Interviewer: The target is an HTH iclR-type domain-containing protein from Betaproteobacteria.

Its sequence is: MDEPNDQVLLAVLAQLWQAALKDRERPWSLTRLSKQSGVPMSSLRRWLSYLRASALVEVAMREDGCVGTAWLTEEGLCACGELFAA

The starting nanobody is: EVQLLESGGGEVQPGGSLRLSCAASGFTVRGSSLSWYRQAPGKQREWVSVIVTDTVILYAESVKGRFTISRDNAKNTLYLQMSSLRAEDTAVYYCARSRLSSSLDISFSWGQGTLVTVKP

In silico complex, binder last:
Amino acid sequence: MDEPNDQVLLAVLAQLWQAALKDRERPWSLTRLSKQSGVPMSSLRRWLSYLRASALVEVAMREDGCVGTAWLTEEGLCACGELFAA
Amino acid sequence: EVQLLESGGGEVQPGGSLRLSCAASGFTVRGSSLSWYRQAPGKQREWVSVIVTDTVILYAESVKGRFTISRDNAKNTLYLQMSSLRAEDTAVYYCARSRLSSSLDISFSWGQGTLVTVKP
């Protein structure tokens, strides 16, 4: 599996960071994150799983299976602050 | 060896425009996450803008609508077009390349900075 590793991951993190700066109380949908990052949904889900396993992101899926949302944890906010605001 | 060299700083009147350049060597700007930061005298360094991909570009709220980040892959150069400059924009401006390892370690490569002075 050949992947543009840090570019794709940085694009996802940048959009999660932007969402948090806009309104930490309103996480973005996976659809919006996919659209805004330019990362296809299948890749986005894989990277979000990786980031969740690393405790940087949380993901919530609706019980009806429609739309998920994702957001940075406190650890994720610290990492993104170091990465994009430091 | 990764190197970043900023240029284009100088003195300008309020409302004026400047274009900063950051010449990169040791890596290609295409496919790199590149940012502008600035540091005013006596203040902490402040993020200004980042270009992560051709479609993922972010700006600090204080510069949104006035500054434009871009890159020229053929010249391997990052740009910051600044317009409607204000006294508050006076700072040393730095370009930086950020990397994220597979273990999620963050690293930066920094340029030396170029001074922008907006005279009142």

Designer: All the structures and binding outcomes here are computed predictions, not measurements.

Interviewer: What does S103→W do in the binder's CDR3 loop?

Designer: The mutant ranks lower than the starting design, which remains our template. Serine only grazes target Y50, and with tryptophan the binder has no reliable placement. The large ring may be hard to accommodate.

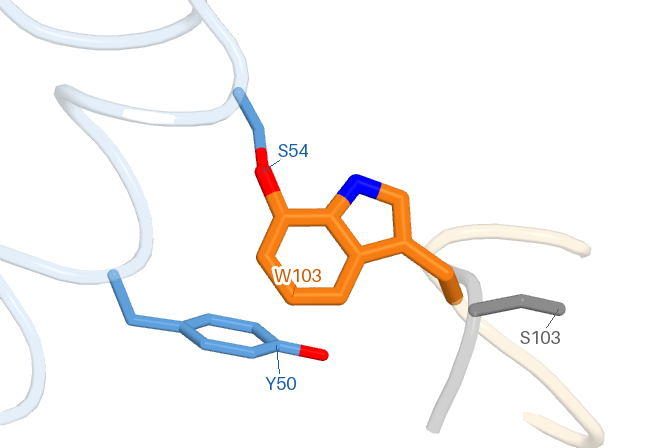
S103→W, with the old side chain in gray, the new one in orange, and target Y50 and S54 in blue. Only one of the repeated predictions is pictured each time, with dashes for its possible hydrogen bonds; some don't hold up in repeat predictions, and the text doesn't count them.

Interviewer: And a smaller aromatic, S103→F?

Designer: Predicted binding is weaker. Serine's light contact with target Y50 gives way to an uncertain complex, so even one ring may be too bulky.

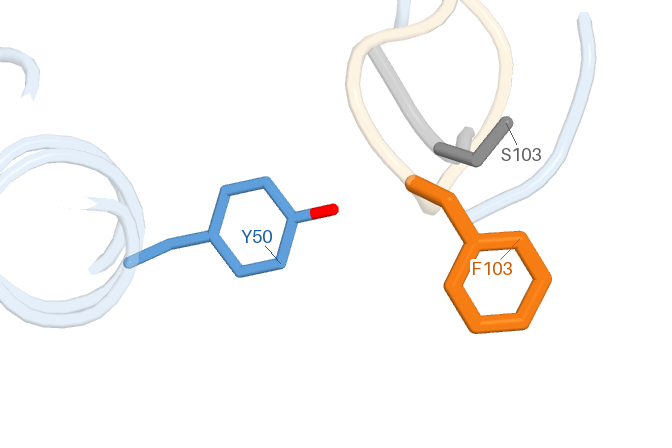
S103→F beside target Y50.

Interviewer: What about S98→G, also in CDR3?

Designer: It ranks lower. Serine brushes target L10 and L83, while the mutant has no clear binding position. Glycine may loosen the loop or leave space unfilled.

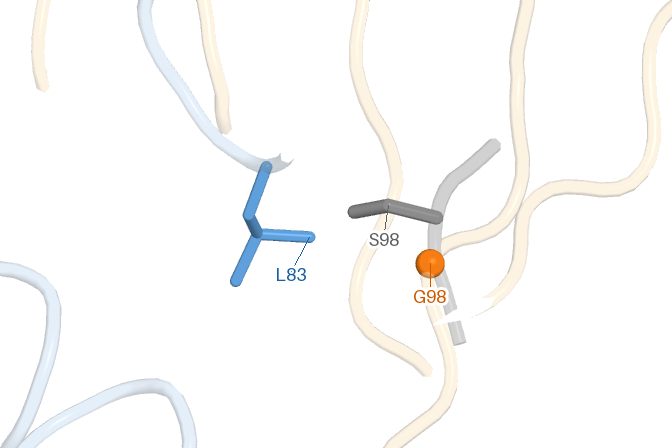
S98→G with target L83.

Interviewer: How does L104→F fare in the same loop?

Designer: It weakens predicted binding. Leucine rests against target Y50 and L56, whereas phenylalanine's contacts are uncertain. Both are hydrophobic, so the difference probably lies in size and shape.

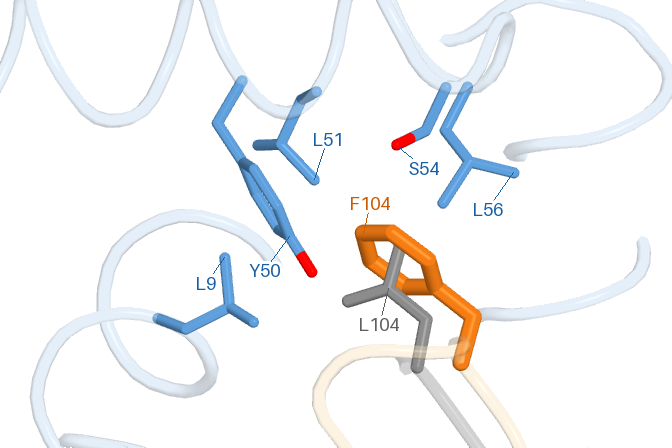
L104→F among target L9, Y50, L51, S54 and L56.

Interviewer: And F108→W, near the end of CDR3?

Designer: That ranks below the template. Phenylalanine lies against target E82 and L83, and the mutant cannot be placed with confidence. Tryptophan's fused rings may need more room than this helix end offers.

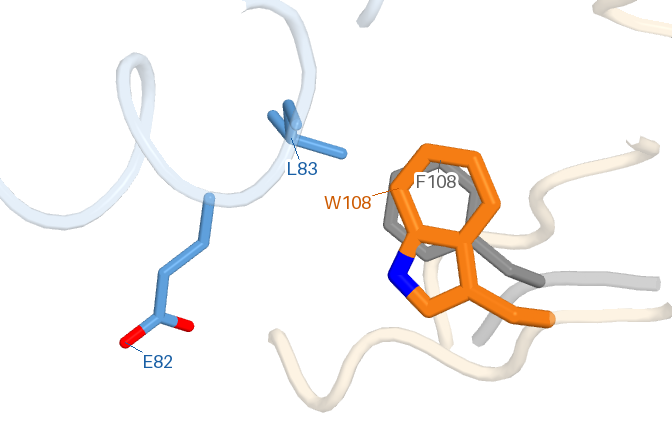
F108→W beside target E82 and L83.

Interviewer: Back at binder position 103, what does S103→P give?

Designer: Weaker predicted binding, with no dependable pose. Serine's slight contact with target Y50 explains little, but proline restricts the backbone and may bend the loop unfavorably.

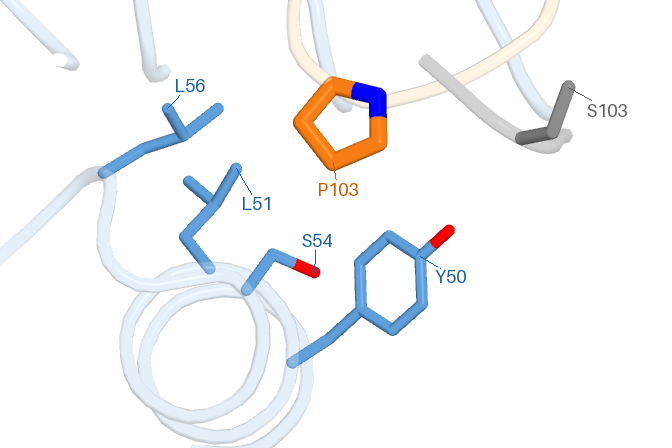
S103→P laid onto the template's pose, with target Y50, L51, S54 and L56.

Interviewer: What happens with S98→Y?

Designer: The mutant ranks lower. Where serine skims target L10 and L83, tyrosine has no trustworthy contacts. Its rigid ring may not fit, or its hydroxyl may lack a partner in these hydrophobic surroundings.

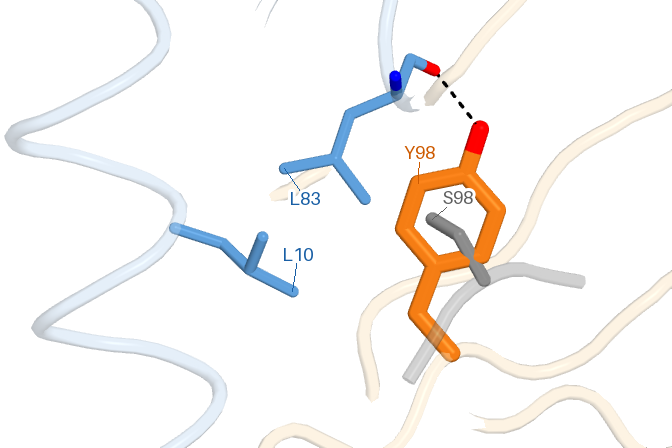
S98→Y with target L10 and L83.

Interviewer: Turning to CDR2, what about V52→L?

Designer: Predicted binding weakens. Valine sits against L10 and A11 on a target helix, and the leucine complex is uncertain. A longer side chain could push these surfaces apart.

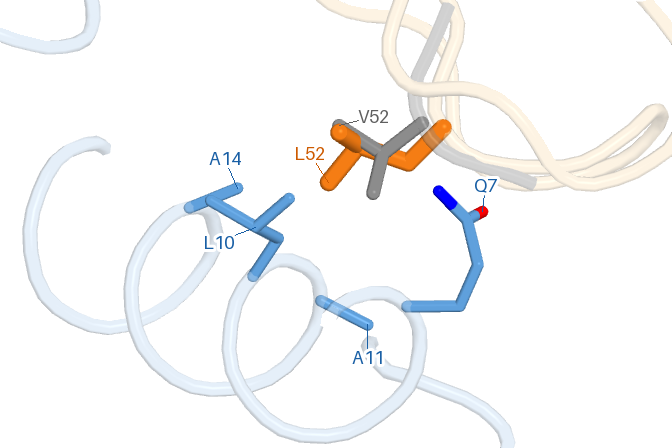
V52→L laid onto the template's pose, with target Q7, L10, A11 and A14.

Interviewer: And L58→F, further along CDR2?

Designer: It ranks far lower. Leucine meets target A14 and Q18 on that same helix, while the mutant finds no convincing position. A broad, flat ring probably follows this surface less well than a branched chain.

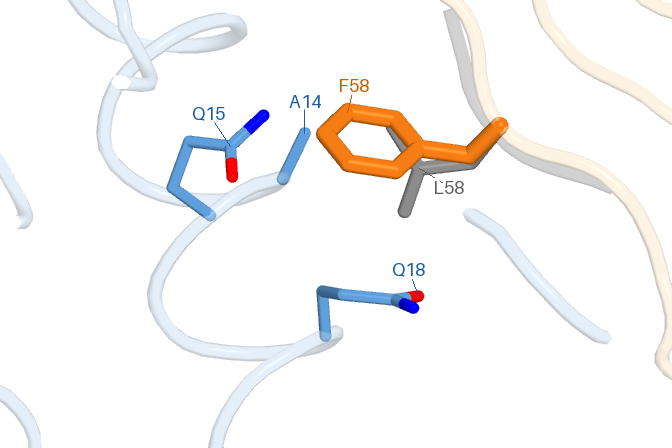
L58→F laid onto the template's pose, with target A14, Q15 and Q18.

Interviewer: What does R99→N do in CDR3?

Designer: Binding is predicted to be weaker. Arginine forms a salt bridge with target D6, which the shorter, neutral asparagine cannot do. That loss is the likely cause, though the new pose is uncertain.

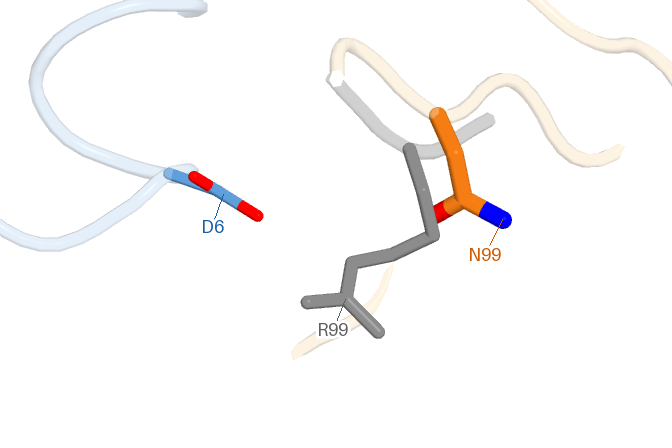
R99→N beside target D6.

Interviewer: How about L104→G?

Designer: Predicted binding is far weaker, and the binder's placement becomes unreliable. Glycine removes the side chain that touches target Y50 and L56. It probably sacrifices hydrophobic burial while making the loop more mobile.

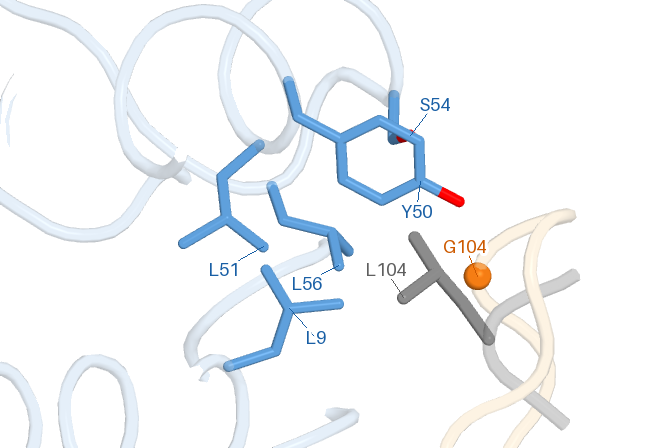
L104→G among target L9, Y50, L51, S54 and L56.

Interviewer: In CDR1, what comes of S33→G?

Designer: It ranks lower. Serine makes only glancing contact with target Q7 and L10, and the mutant's pose is unclear, so contacts explain little. Extra backbone flexibility is one possibility.

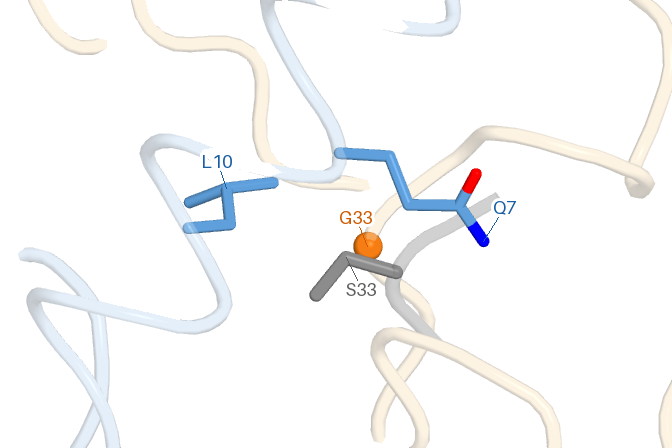
S33→G with target Q7 and L10.

Interviewer: And I106→K in CDR3?

Designer: This change weakens predicted binding. Isoleucine nestles against target A79, E82 and L83. Lysine could in principle pair with that glutamate, but no reliable complex emerges. The patch seems to prefer a nonpolar side chain.

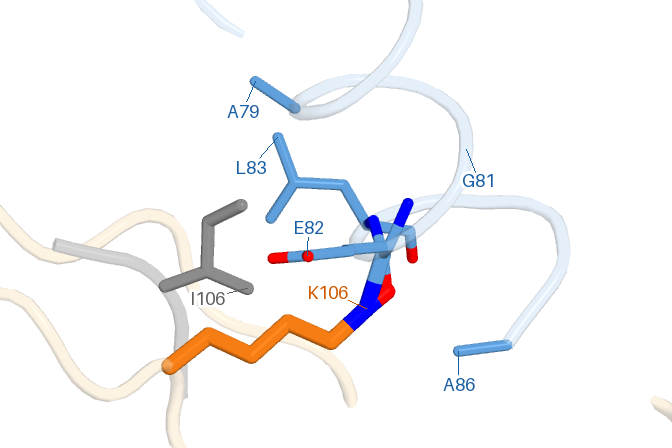
I106→K among target A79, G81, E82, L83 and A86.

Interviewer: What about F108→H?

Designer: It ranks higher and becomes the template. Phenylalanine leans on target E82 and L83. Histidine keeps the L83 contact, reaches target A86 and forms a hydrogen bond to the backbone of E82. Elsewhere, binder framework residue W47 gains contact with target W17. Helix ends often expose backbone carbonyls, so a compact ring that can donate a hydrogen bond plausibly suits this spot.

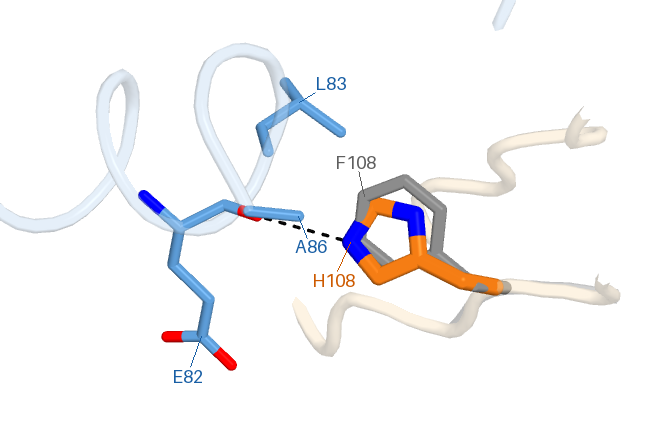
F108→H with target E82, L83 and A86.

Interviewer: With H108 carried forward, how does L104→A do?

Designer: It ranks far below the new template. Leucine here rests against target Y50, and the alanine mutant has no well-defined pose. A methyl group is probably too short to cover that aromatic surface.

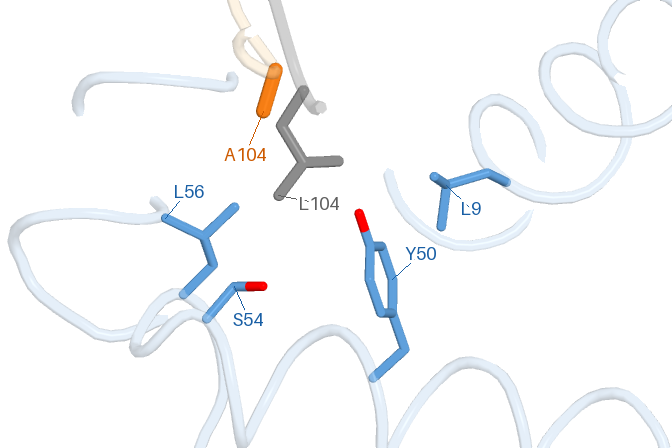
L104→A laid onto the template's pose, with target L9, Y50, S54 and L56.

Interviewer: And R97→G, at the start of CDR3?

Designer: Predicted binding is much weaker, and the complex becomes uncertain. Arginine has no steady contact with the target, so the interface does not explain this. It may support the loop's shape, or glycine may allow too much movement at its base.

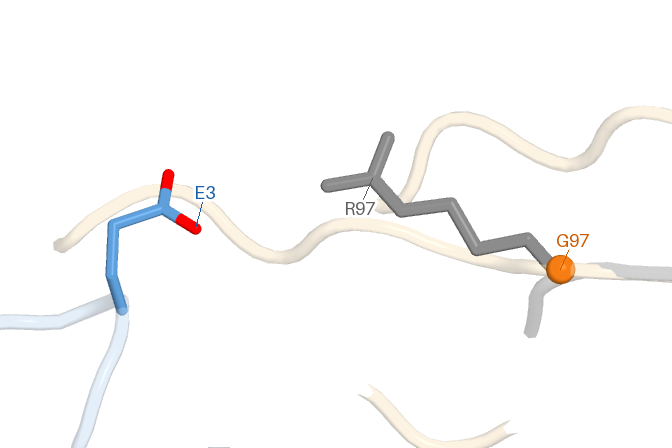
R97→G laid onto the template's pose, with target E3.

Interviewer: What happens with S98→L?

Designer: Predicted binding is far stronger, and this mutant becomes the template, retaining H108. Serine only just reaches target L10 and L83, whereas leucine settles against target F84. Binder S33 also gains a hydrogen bond to target Q7, and the bond from binder H108 moves from the backbone of target E82 to that of L83. Leucine probably fills a hydrophobic space that glycine leaves empty and tyrosine fits poorly, although those two mutants lack H108.

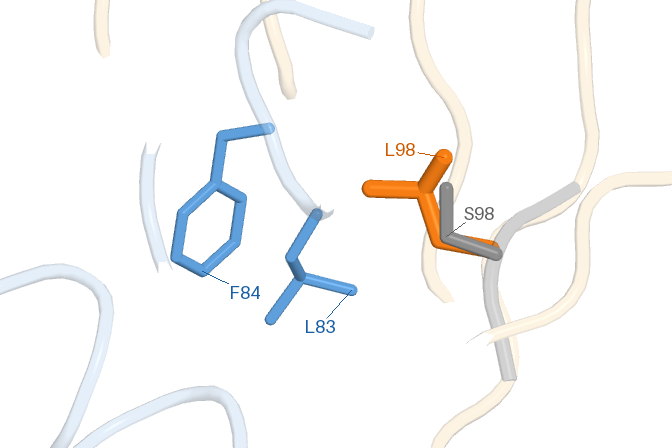
S98→L beside target L83 and F84.

Interviewer: On that template, what does S33→A do?

Designer: It ranks about the same, so the template keeps serine. The hydrogen bond to target Q7 disappears, and alanine only brushes Q7 and L10. That bond apparently adds little. Since glycine ranks lower on the starting template, having a small side chain may matter more than having a hydroxyl.

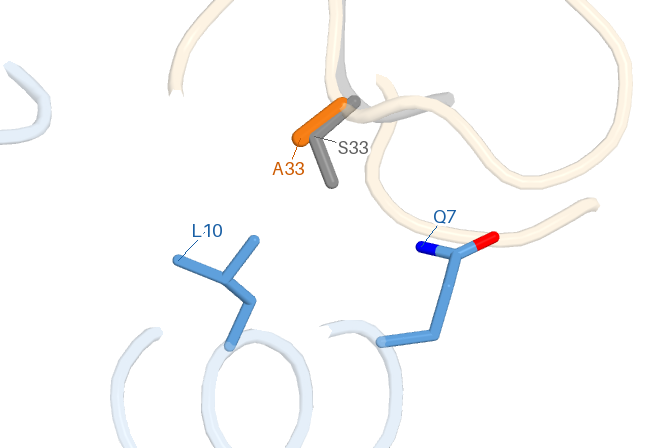
S33→A with target Q7 and L10.

Interviewer: Which design ranks highest overall?

Designer: The one carrying S98→L + F108→H, whose predicted binding is far stronger than the start's, with a confidently modelled interface.

Its sequence is: EVQLLESGGGEVQPGGSLRLSCAASGFTVRGSSLSWYRQAPGKQREWVSVIVTDTVILYAESVKGRFTISRDNAKNTLYLQMSSLRAEDTAVYYCARLRLSSSLDISHSWGQGTLVTVKP

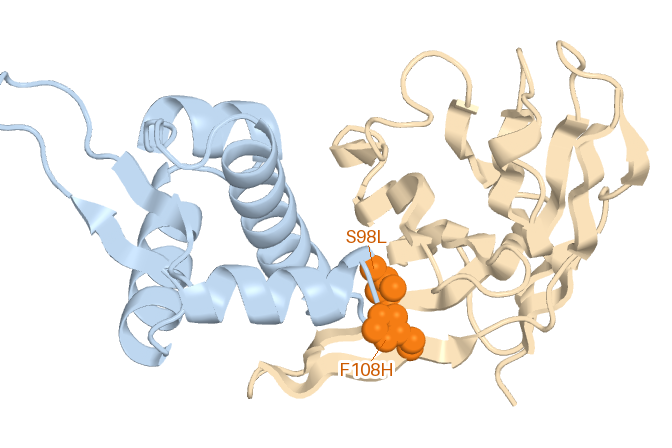
The whole final complex, with the target in pale blue, the binder in pale orange, and the side chains of S98→L + F108→H as orange spheres.

Interviewer: What does this target want from a binder?

Designer: The predictions favor closely fitted aliphatic side chains against its helices. In CDR3, that means L98 on target F84, L104 on target Y50, and I106 on target E82 and L83. In CDR2, it means V52 on target L10 and A11, and L58 on target A14, W17 and Q18. They also favor a positive charge at binder 99, paired with target D6, and histidine at 108, bonding to the target backbone.

Binder V56, L100 and S102 add contacts, as do framework residues such as Y37 and W47 around target F84 and A85, but no mutant tests their preferences.

Interviewer: And what should a binder avoid?

Designer: The predictions disfavor extra bulk at binder positions 52, 58, 104 and 108, tyrosine at 98, aromatics or proline at 103, asparagine at 99 and lysine at 106. They also argue against glycine at 33, 97 or 98, and strongly against shrinking L104. Overall, they favor hydrophobic side chains matched to the available space, while preserving residues such as R97 that may hold the loops in shape.